User: A binder for this site on the DUF3574 domain-containing protein from Sphingomonas has to fit a mostly helical surface where aromatic rings, charged side chains and exposed backbone sit close together. How can a nanobody cover the greasy parts while satisfying the polar ones?

Target: MQPRWLVELFLPTTSNEGAPFAREMFDRVRHELLQAFGGVTLFSRSPAEGLWAEGRGDGTARDRMITAEVVVDDVDRDWWARYRRDLEARFSQEEILIRCYRIWTL

Starting nanobody: EVQLVESGGGLVQPGGSLRLSCAASGFDFFLAAMHWVRQAPGKGLEWIGRIYGSNSKAYAPSLKSLVTISRDNSKNTLYLQMNSLRAEDTATYYCVRVISVEDGSYTEHWGQGTTVTVSS

Folding the sequences together gives this model.
Amino acid sequence: MQPRWLVELFLPTTSNEGAPFAREMFDRVRHELLQAFGGVTLFSRSPAEGLWAEGRGDGTARDRMITAEVVVDDVDRDWWARYRRDLEARFSQEEILIRCYRIWTL
Amino acid sequence: EVQLVESGGGLVQPGGSLRLSCAASGFDFFLAAMHWVRQAPGKGLEWIGRIYGSNSKAYAPSLKSLVTISRDNSKNTLYLQMNSLRAEDTATYYCVRVISVEDGSYTEHWGQGTTVTVSS
Repeated sequence: MQPRWLVELFLPTTSNEGAPFAREMFDRVRHELLQAFGGVTLFSRSPAEGLWAEGRGDGTARDRMITAEVVVDDVDRDWWARYRRDLEARFSQEEILIRCYRIWTL
Repeated sequence: EVQLVESGGGLVQPGGSLRLSCAASGFDFFLAAMHWVRQAPGKGLEWIGRIYGSNSKAYAPSLKSLVTISRDNSKNTLYLQMNSLRAEDTATYYCVRVISVEDGSYTEHWGQGTTVTVSS
């Protein structure tokens, strides 16, 4: 059992104007993280059922996020800061959330 | 426009050490998985190891205790440190950029190589 870090990156599925981003933009992120870390998991994350079900909010696609997860031995803050800036430019966002926490892999 | 330029090769005595460099341009080096590969005279290609953009590394088992791969993302430079060199380490050493594409294929960009000769 070895302690490691799980890094989570959250990407919007739609632009600030409400138009969906092309699937190719997320495929590019997946490939980049594969090359940078050797592994990545992307999945759609939405609010919990019943609280954020379709039609309860304003129905915007901004309620859906794509999450990328990587597991690393060390968190390289400079690498992630550089990557975050690249993504902020690509997705036209002022701020993209990246967070990390300790995990133990068995 | 991808360019990979190896340097640091030369003549070295058995038991010596040598550090090879690979200067990269034309792509986002800090994202790229990079490999070292060598080819001894008259022999096939031998994979030495790989380093991910994040500095995570893997090595050929037979070379694991003899080589260290590192990178400096601020200088777009890949390194191979070789220790306890033997005549069988005489080869041309290449740095290689490998890009996996979503359909399972991949693209390779090779440097021109730098030659290491281990001799008395």

Expert: Comparing each mutant with the running best, initially this nanobody, offers clues. All structures and binding changes here are computed predictions, not laboratory measurements. Numbering is sequential along each chain and follows no antibody scheme.

User: The binder's Leu31, in CDR1, rests against target Glu32, Trp79 and Tyr83. Both it and Gly53, in CDR2, make backbone hydrogen bonds to target Ala36, while Ser100, in CDR3, grazes target Gln35. Do Leu31Ile, Gly53Thr and Ser100Ala together strengthen binding?

Expert: No, predicted binding gets far weaker, and no reliable pose emerges. Threonine may crowd the close backbone approach that glycine allows, but the three swaps cannot be separated here.

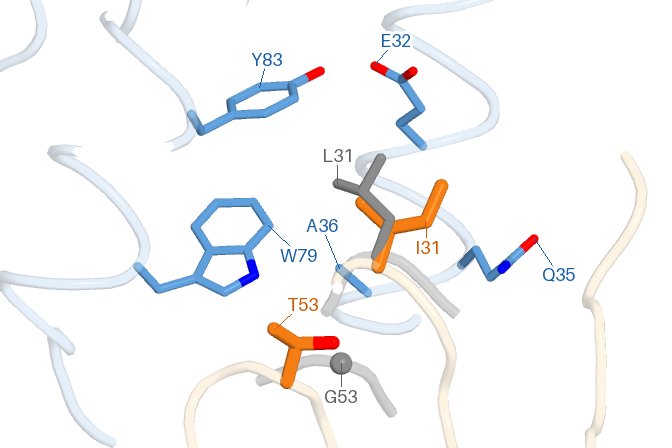
Leu31Ile and Gly53Thr, with old side chains gray and new ones orange, near target Glu32, Ala36, Trp79 and Tyr83 in blue. Here and below, any dashes link polar atoms that lie close in one sampled model; only those that persist from model to model count as bonds in the text.

User: The binder's Tyr52 lies across target Ala36, Phe37 and Gly38, Val98 brushes target Gln35, and Glu102 meets target His31. Does combining Tyr52Asn, Val98Arg and Glu102Asn improve or spoil binding?

Expert: It is predicted to spoil it badly, leaving the binder's placement uncertain. Losing the broad ring in CDR2 could be responsible, as could the altered charges in CDR3.

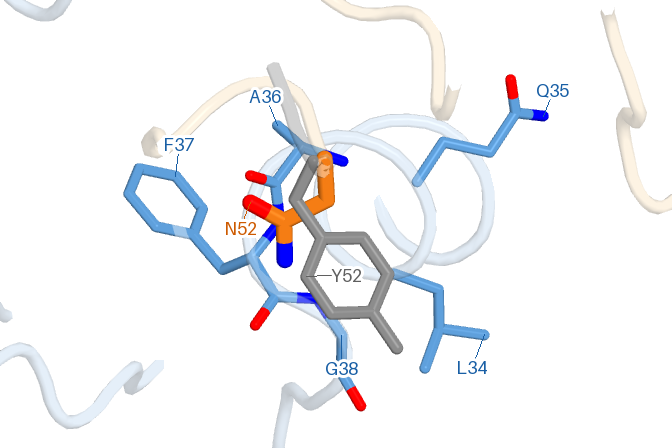
Tyr52Asn, laid onto the earlier pose, near target Ala36, Phe37 and Gly38.

User: Leu31His, Gly53Met and Glu102Val change two residues bonded to target Ala36 and one touching target His31. Does this mutant gain or lose affinity?

Expert: It loses a great deal of predicted affinity and has no trustworthy pose. A side chain replacing the binder's glycine is again a suspect, though not the only one.

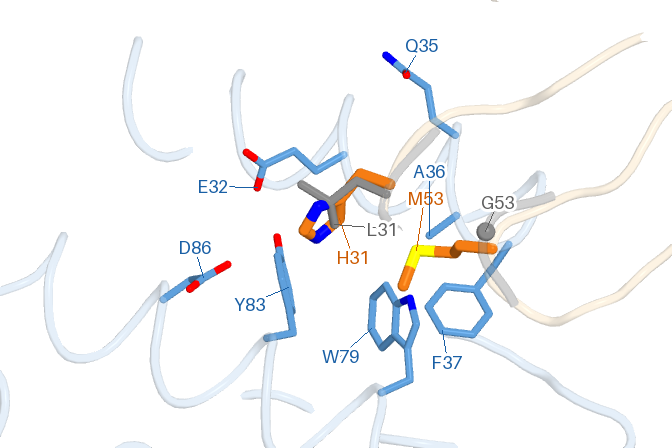
Leu31His and Gly53Met, laid onto the earlier pose, near target Glu32, Ala36, Phe37 and Trp79.

User: Phe30, in CDR1, nestles against target Trp79, Arg82 and Tyr83, and its backbone hydrogen-bonds to that tryptophan. Does Phe30Tyr leave binding unchanged?

Expert: No, predicted binding goes up. Tyrosine keeps those contacts and adds a hydrogen bond to target Asp86. The gain probably comes from its hydroxyl reaching the carboxylate at no cost in packing. Phe30Tyr is carried forward.

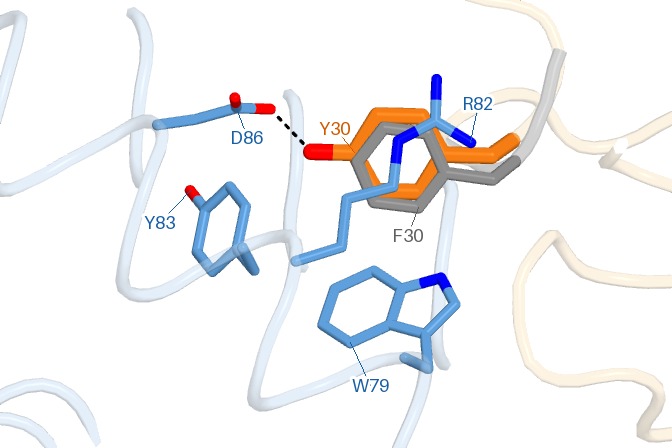
Phe30Tyr beside target Trp79, Arg82, Tyr83 and Asp86.

User: Ile99, in CDR3, only skims target Gln35. What happens to binding with Ile99Glu?

Expert: Predicted binding stays about where it is. The glutamate finds no lasting partner, which suggests this side chain contributes little to the interface. The swap is not kept.

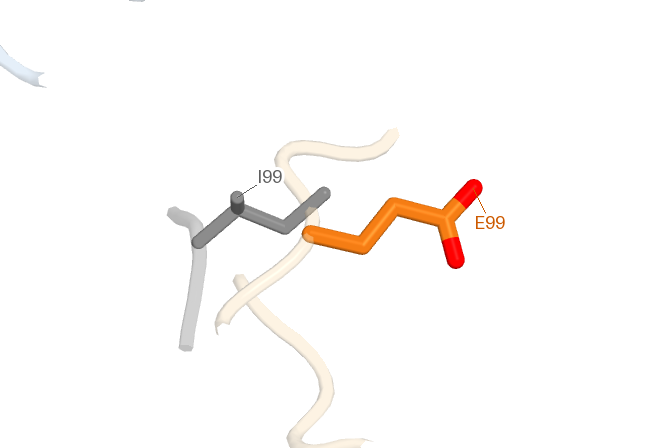
Ile99Glu, with the old binder laid onto the new pose and no target residue close enough to draw.

User: In the running best, the binder's Gly53 makes backbone hydrogen bonds with target Gln35 and Ala36. Is Gly53Leu an improvement?

Expert: No, it is a large predicted step backward, with no dependable pose. This lone swap suggests that the position needs glycine, either for its small size or for the backbone angles it can adopt.

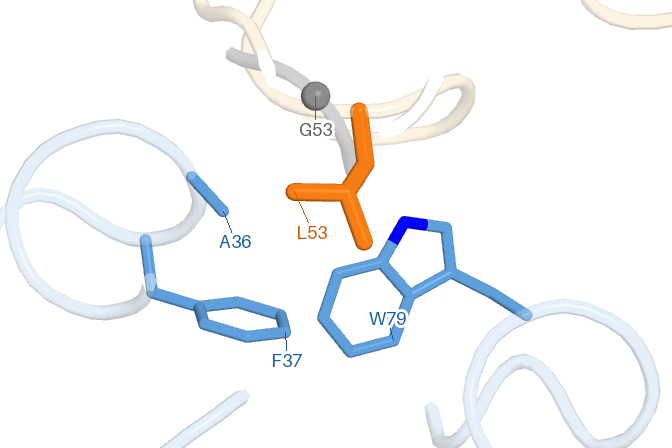
Gly53Leu near target Ala36, Phe37 and Trp79.

User: The binder's Tyr30 sits against target Trp79, Arg82 and Tyr83 and bonds to target Asp86. Does Tyr30Leu strengthen the hold?

Expert: No, modelled binding gets far weaker and the pose becomes uncertain. Leucine is greasy but has neither a flat ring nor a hydroxyl, so hydrophobicity alone seems insufficient here.

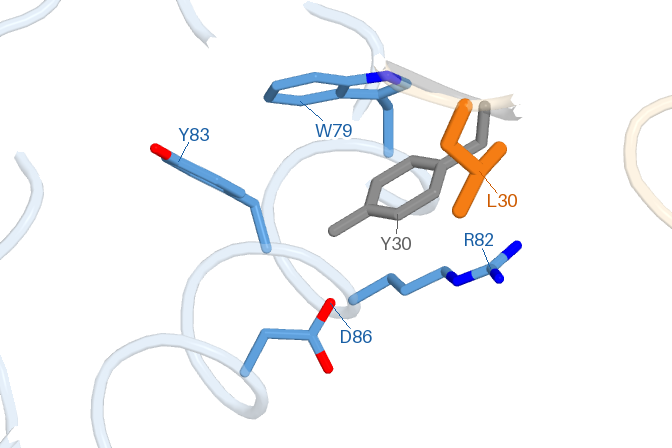
Tyr30Leu, laid onto the earlier pose, near target Trp79, Arg82, Tyr83 and Asp86.

User: Ala33, in CDR1, rests on target Gln35. Does Ala33Gln tend to improve or spoil binding?

Expert: It is predicted to improve it. The new glutamine hardly reaches target Gln35, but the binder's Ser100 gains a backbone hydrogen bond to that residue. The benefit may therefore be indirect, through a shift in how the loops sit. Ala33Gln is carried forward.

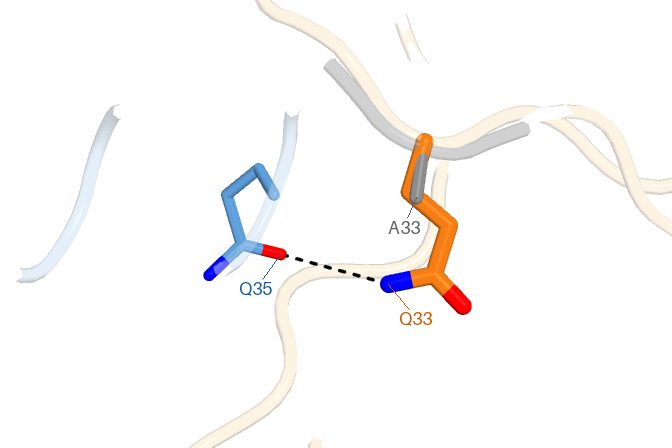
Ala33Gln beside target Gln35.

User: Ser54, in CDR2, touches target Phe37 and bonds to the backbone of target Ala36 through both its backbone and its hydroxyl. Does Ser54Ala gain or lose affinity?

Expert: It loses predicted affinity heavily. Alanine keeps the backbone bond and contacts target Phe37 and Trp79. The missing hydroxyl bond may matter in this version of the loop, though the contacts do not fully explain so large a drop.

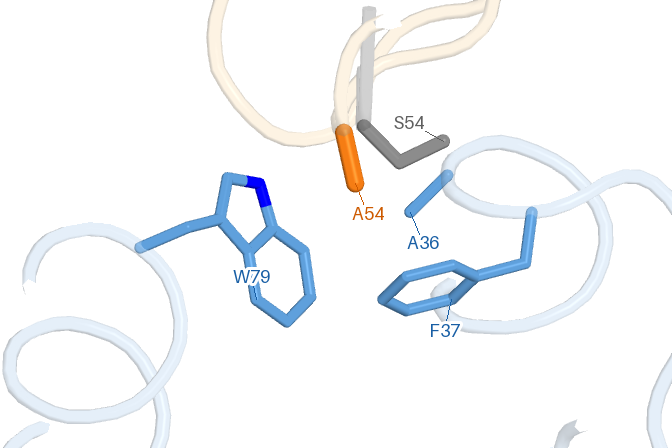
Ser54Ala near target Ala36, Phe37 and Trp79.

User: The binder's Asn55 has no steady target contact, and Val101 just brushes target Leu34. Does Ser54Ala combined with Asn55Gly and Val101Tyr leave binding unchanged?

Expert: No, predicted binding goes up. The binder's Ala54 again meets target Phe37 and Trp79, Tyr101 lies against target His31, and Gly53 picks up a backbone bond to target Gln35. Glycine may relax CDR2 and tyrosine may add useful packing, but neither is isolated. All three swaps are carried forward, including one that is harmful alone.

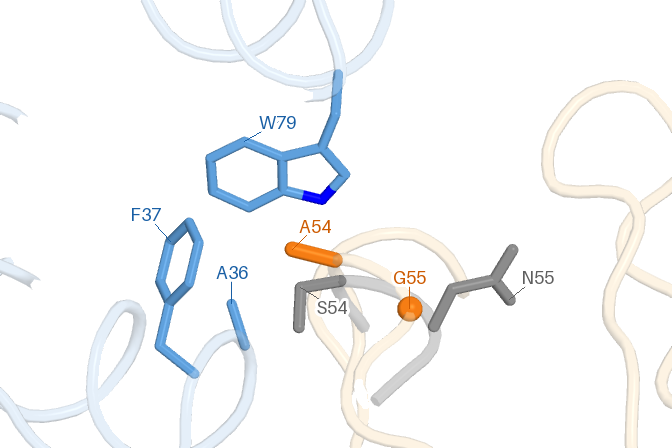
Ser54Ala and Asn55Gly near target Ala36, Phe37 and Trp79.

User: The binder's Tyr52 covers target Ala36 to Gly38, Ser100 bonds to target Gln35, and Glu102 now forms a salt bridge with target Arg30. What happens with Tyr52Ile, Ser100His and Glu102Gln?

Expert: Computed binding decreases sharply, and no convincing pose remains. The mutant removes both a ring and the charge behind the salt bridge, and either loss could contribute.

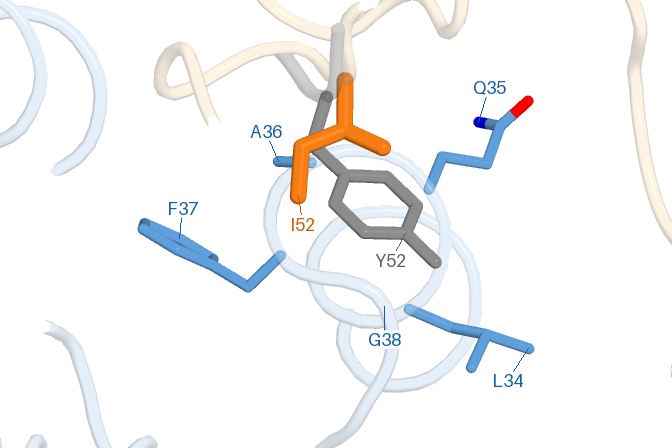
Tyr52Ile near target Ala36, Phe37 and Gly38.

User: Is Tyr52Asp alone, replacing that same ring over target Ala36, Phe37 and Gly38, an improvement?

Expert: No, it is a large step backward in the prediction. Aspartate hydrogen-bonds to the backbone of target Gly38, but the packing disappears, as does the bond from binder Leu31 to target Ala36. A polar contact apparently cannot replace the ring's coverage.

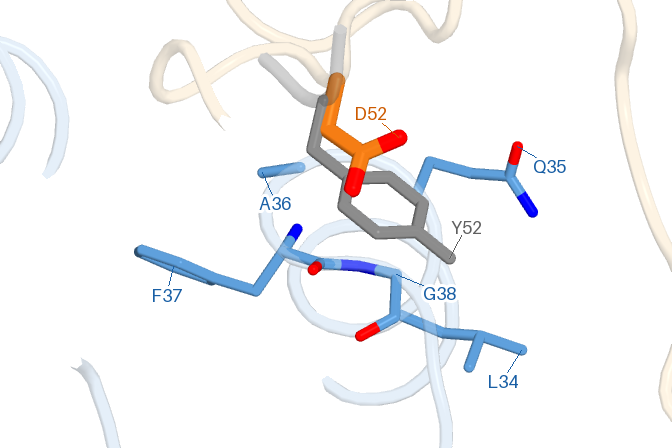
Tyr52Asp near target Ala36, Phe37 and Gly38.

User: Does Tyr30Thr, replacing the binder's ring against target Trp79, Arg82 and Tyr83, strengthen binding?

Expert: No, predicted binding gets much weaker. Threonine keeps the backbone bond to target Trp79 and both touches and hydrogen-bonds to target Arg82, which also gains a salt bridge with binder Asp28. These seem poor compensation for losing the aromatic packing and the bond to target Asp86.

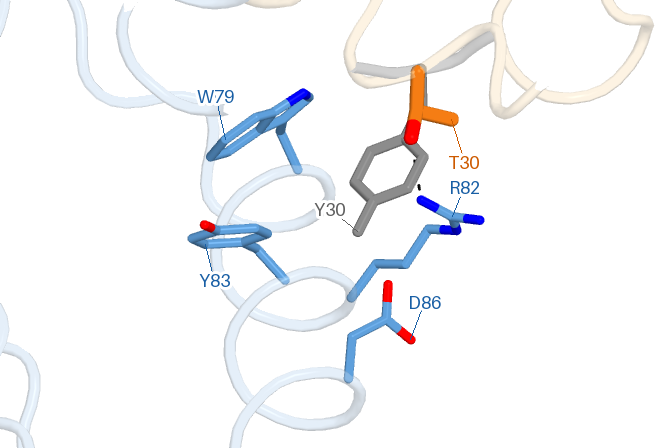
Tyr30Thr beside target Trp79, Arg82, Tyr83 and Asp86.

User: The binder's Ala54 touches target Phe37 and Trp79 and shares a backbone bond with target Ala36. Does Ala54Thr improve or spoil binding?

Expert: It is expected to spoil it. Threonine keeps those contacts and adds a hydroxyl bond to target Ala36, but binder Gly53 loses its bond to target Gln35. The branched side chain may nudge the loop out of place.

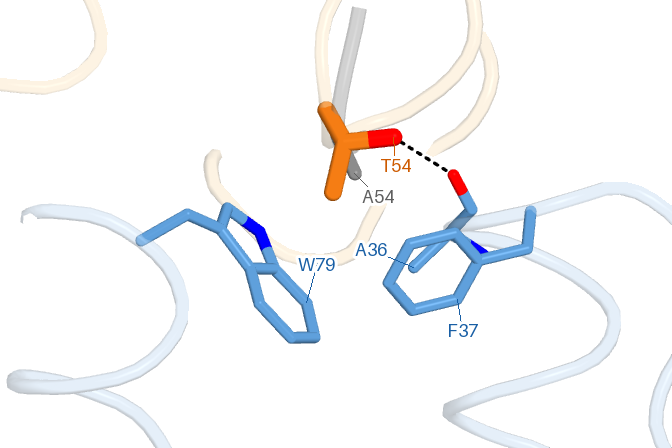
Ala54Thr near target Ala36, Phe37 and Trp79.

User: The binder's Gln33 and Ser100 both now hydrogen-bond to target Gln35, next to the stretch that binder Tyr52 covers. Does a mutant with Gln33Asp, Tyr52Met and Ser100Tyr gain or lose affinity?

Expert: It suffers a large predicted loss. The binder's Tyr100 keeps the backbone bond, but Asp33 scarcely reaches target Gln35, Met52 covers only target Phe37 and Gly38, and Gly53 loses its backbone bonds. CDR2 seems to be unseated, though no single swap can be blamed.

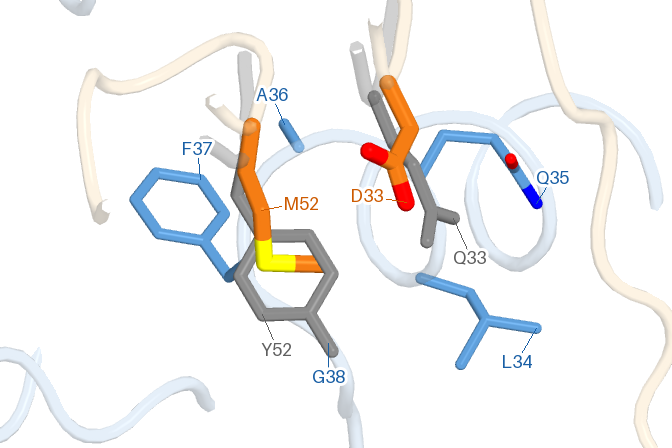
Tyr52Met and Gln33Asp near target Gln35, Ala36, Phe37 and Gly38.

User: Tyr30Leu, Tyr52Ser and Ala54Asp replace side chains that between them contact target Phe37, Trp79 and their neighbours. Is binding unchanged?

Expert: No, modelled binding goes far down, without a credible pose. Removing both rings while placing a charge beside the target's aromatics is probably unfavorable in several ways.

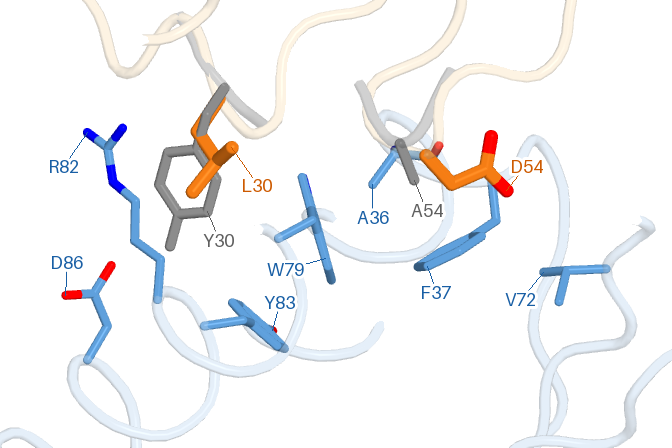
Tyr30Leu and Ala54Asp, laid onto the earlier pose, near target Phe37, Trp79, Arg82 and Tyr83.

User: The binder's Leu31 still contacts target Glu32, Trp79 and Tyr83. What happens with Leu31Ile alone?

Expert: Predicted binding stays roughly put. Isoleucine trades contact with target Trp79 for target Gln35 and keeps the backbone bond to target Ala36, so either aliphatic shape seems to fit. This hints that its earlier companions, Gly53Thr and Ser100Ala, account for that mutant's loss, although the background differs. Leucine stays.

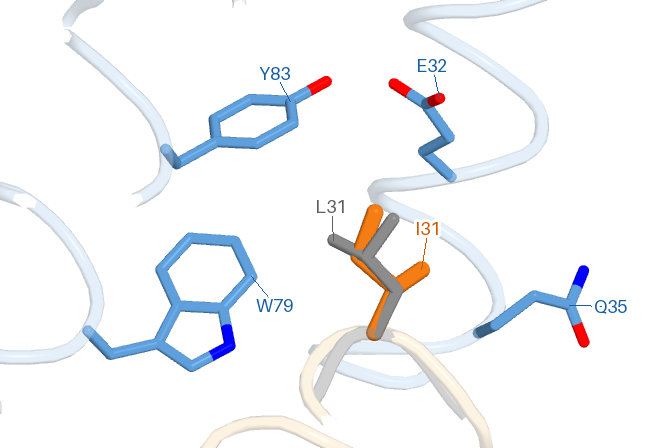
Leu31Ile near target Glu32, Gln35, Trp79 and Tyr83.

User: The binder's Tyr30 reaches target Asp86, Tyr52 spans target Ala36 to Gly38, and Tyr101 leans on target His31. Is combining Tyr30Phe, Tyr52Met and Tyr101Leu an improvement?

Expert: No, it is a predicted step backward. Phenylalanine retains the packing without the bond to target Asp86, methionine shifts to target Gln35 and Ala36, and leucine merely grazes target Leu34. Binder Leu31 also loses its backbone bond. These losses probably add up.

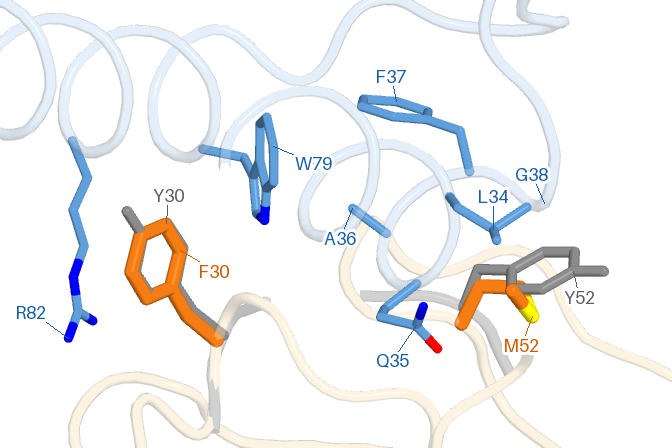
Tyr30Phe and Tyr52Met near target Gln35, Ala36, Phe37, Trp79 and Arg82.

User: Which design ranks highest overall?

Expert: The one carrying Phe30Tyr, Ala33Gln, Ser54Ala, Asn55Gly and Val101Tyr. It is predicted to bind far better than the start, with a confidently modelled interface.

Final nanobody: EVQLVESGGGLVQPGGSLRLSCAASGFDFYLAQMHWVRQAPGKGLEWIGRIYGAGSKAYAPSLKSLVTISRDNSKNTLYLQMNSLRAEDTATYYCVRVISYEDGSYTEHWGQGTTVTVSS

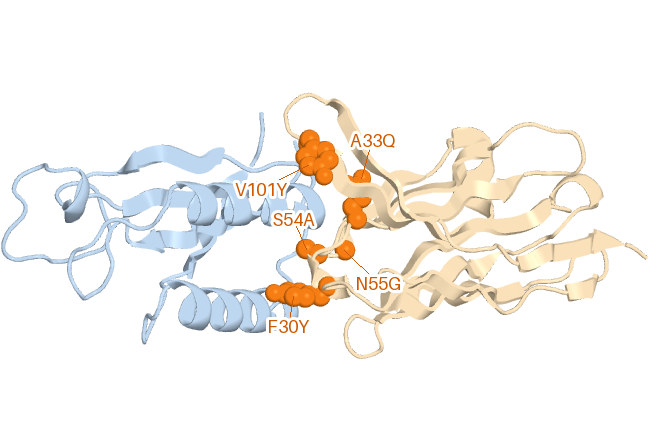
The whole final complex, with the target pale blue, the binder pale orange and side chains that differ from the start as orange spheres.

User: What does this target want from a binder?

Expert: The predictions favor tyrosines at binder positions 30 and 52. The first lies against target Trp79, Arg82 and Tyr83 while bonding to target Asp86, and the second covers target Ala36 to Gly38. Binder positions 31, 53 and 54 hold target Ala36 backbone to backbone. That arrangement suits leucine or isoleucine at 31, glycine at 53 and a small residue at 54, with alanine favored only alongside Gly55 and Tyr101.

Around this core, the best design meets target Gln35 with binder Gln33 and the Ser100 backbone, target His31 with binder Tyr101, and target Arg30 with binder Glu102, although no single swap isolates those CDR3 residues. The predictions argue against a bulky side chain at 53, branching at 54, and giving up the ring at 30 or 52, even in exchange for a new hydrogen bond.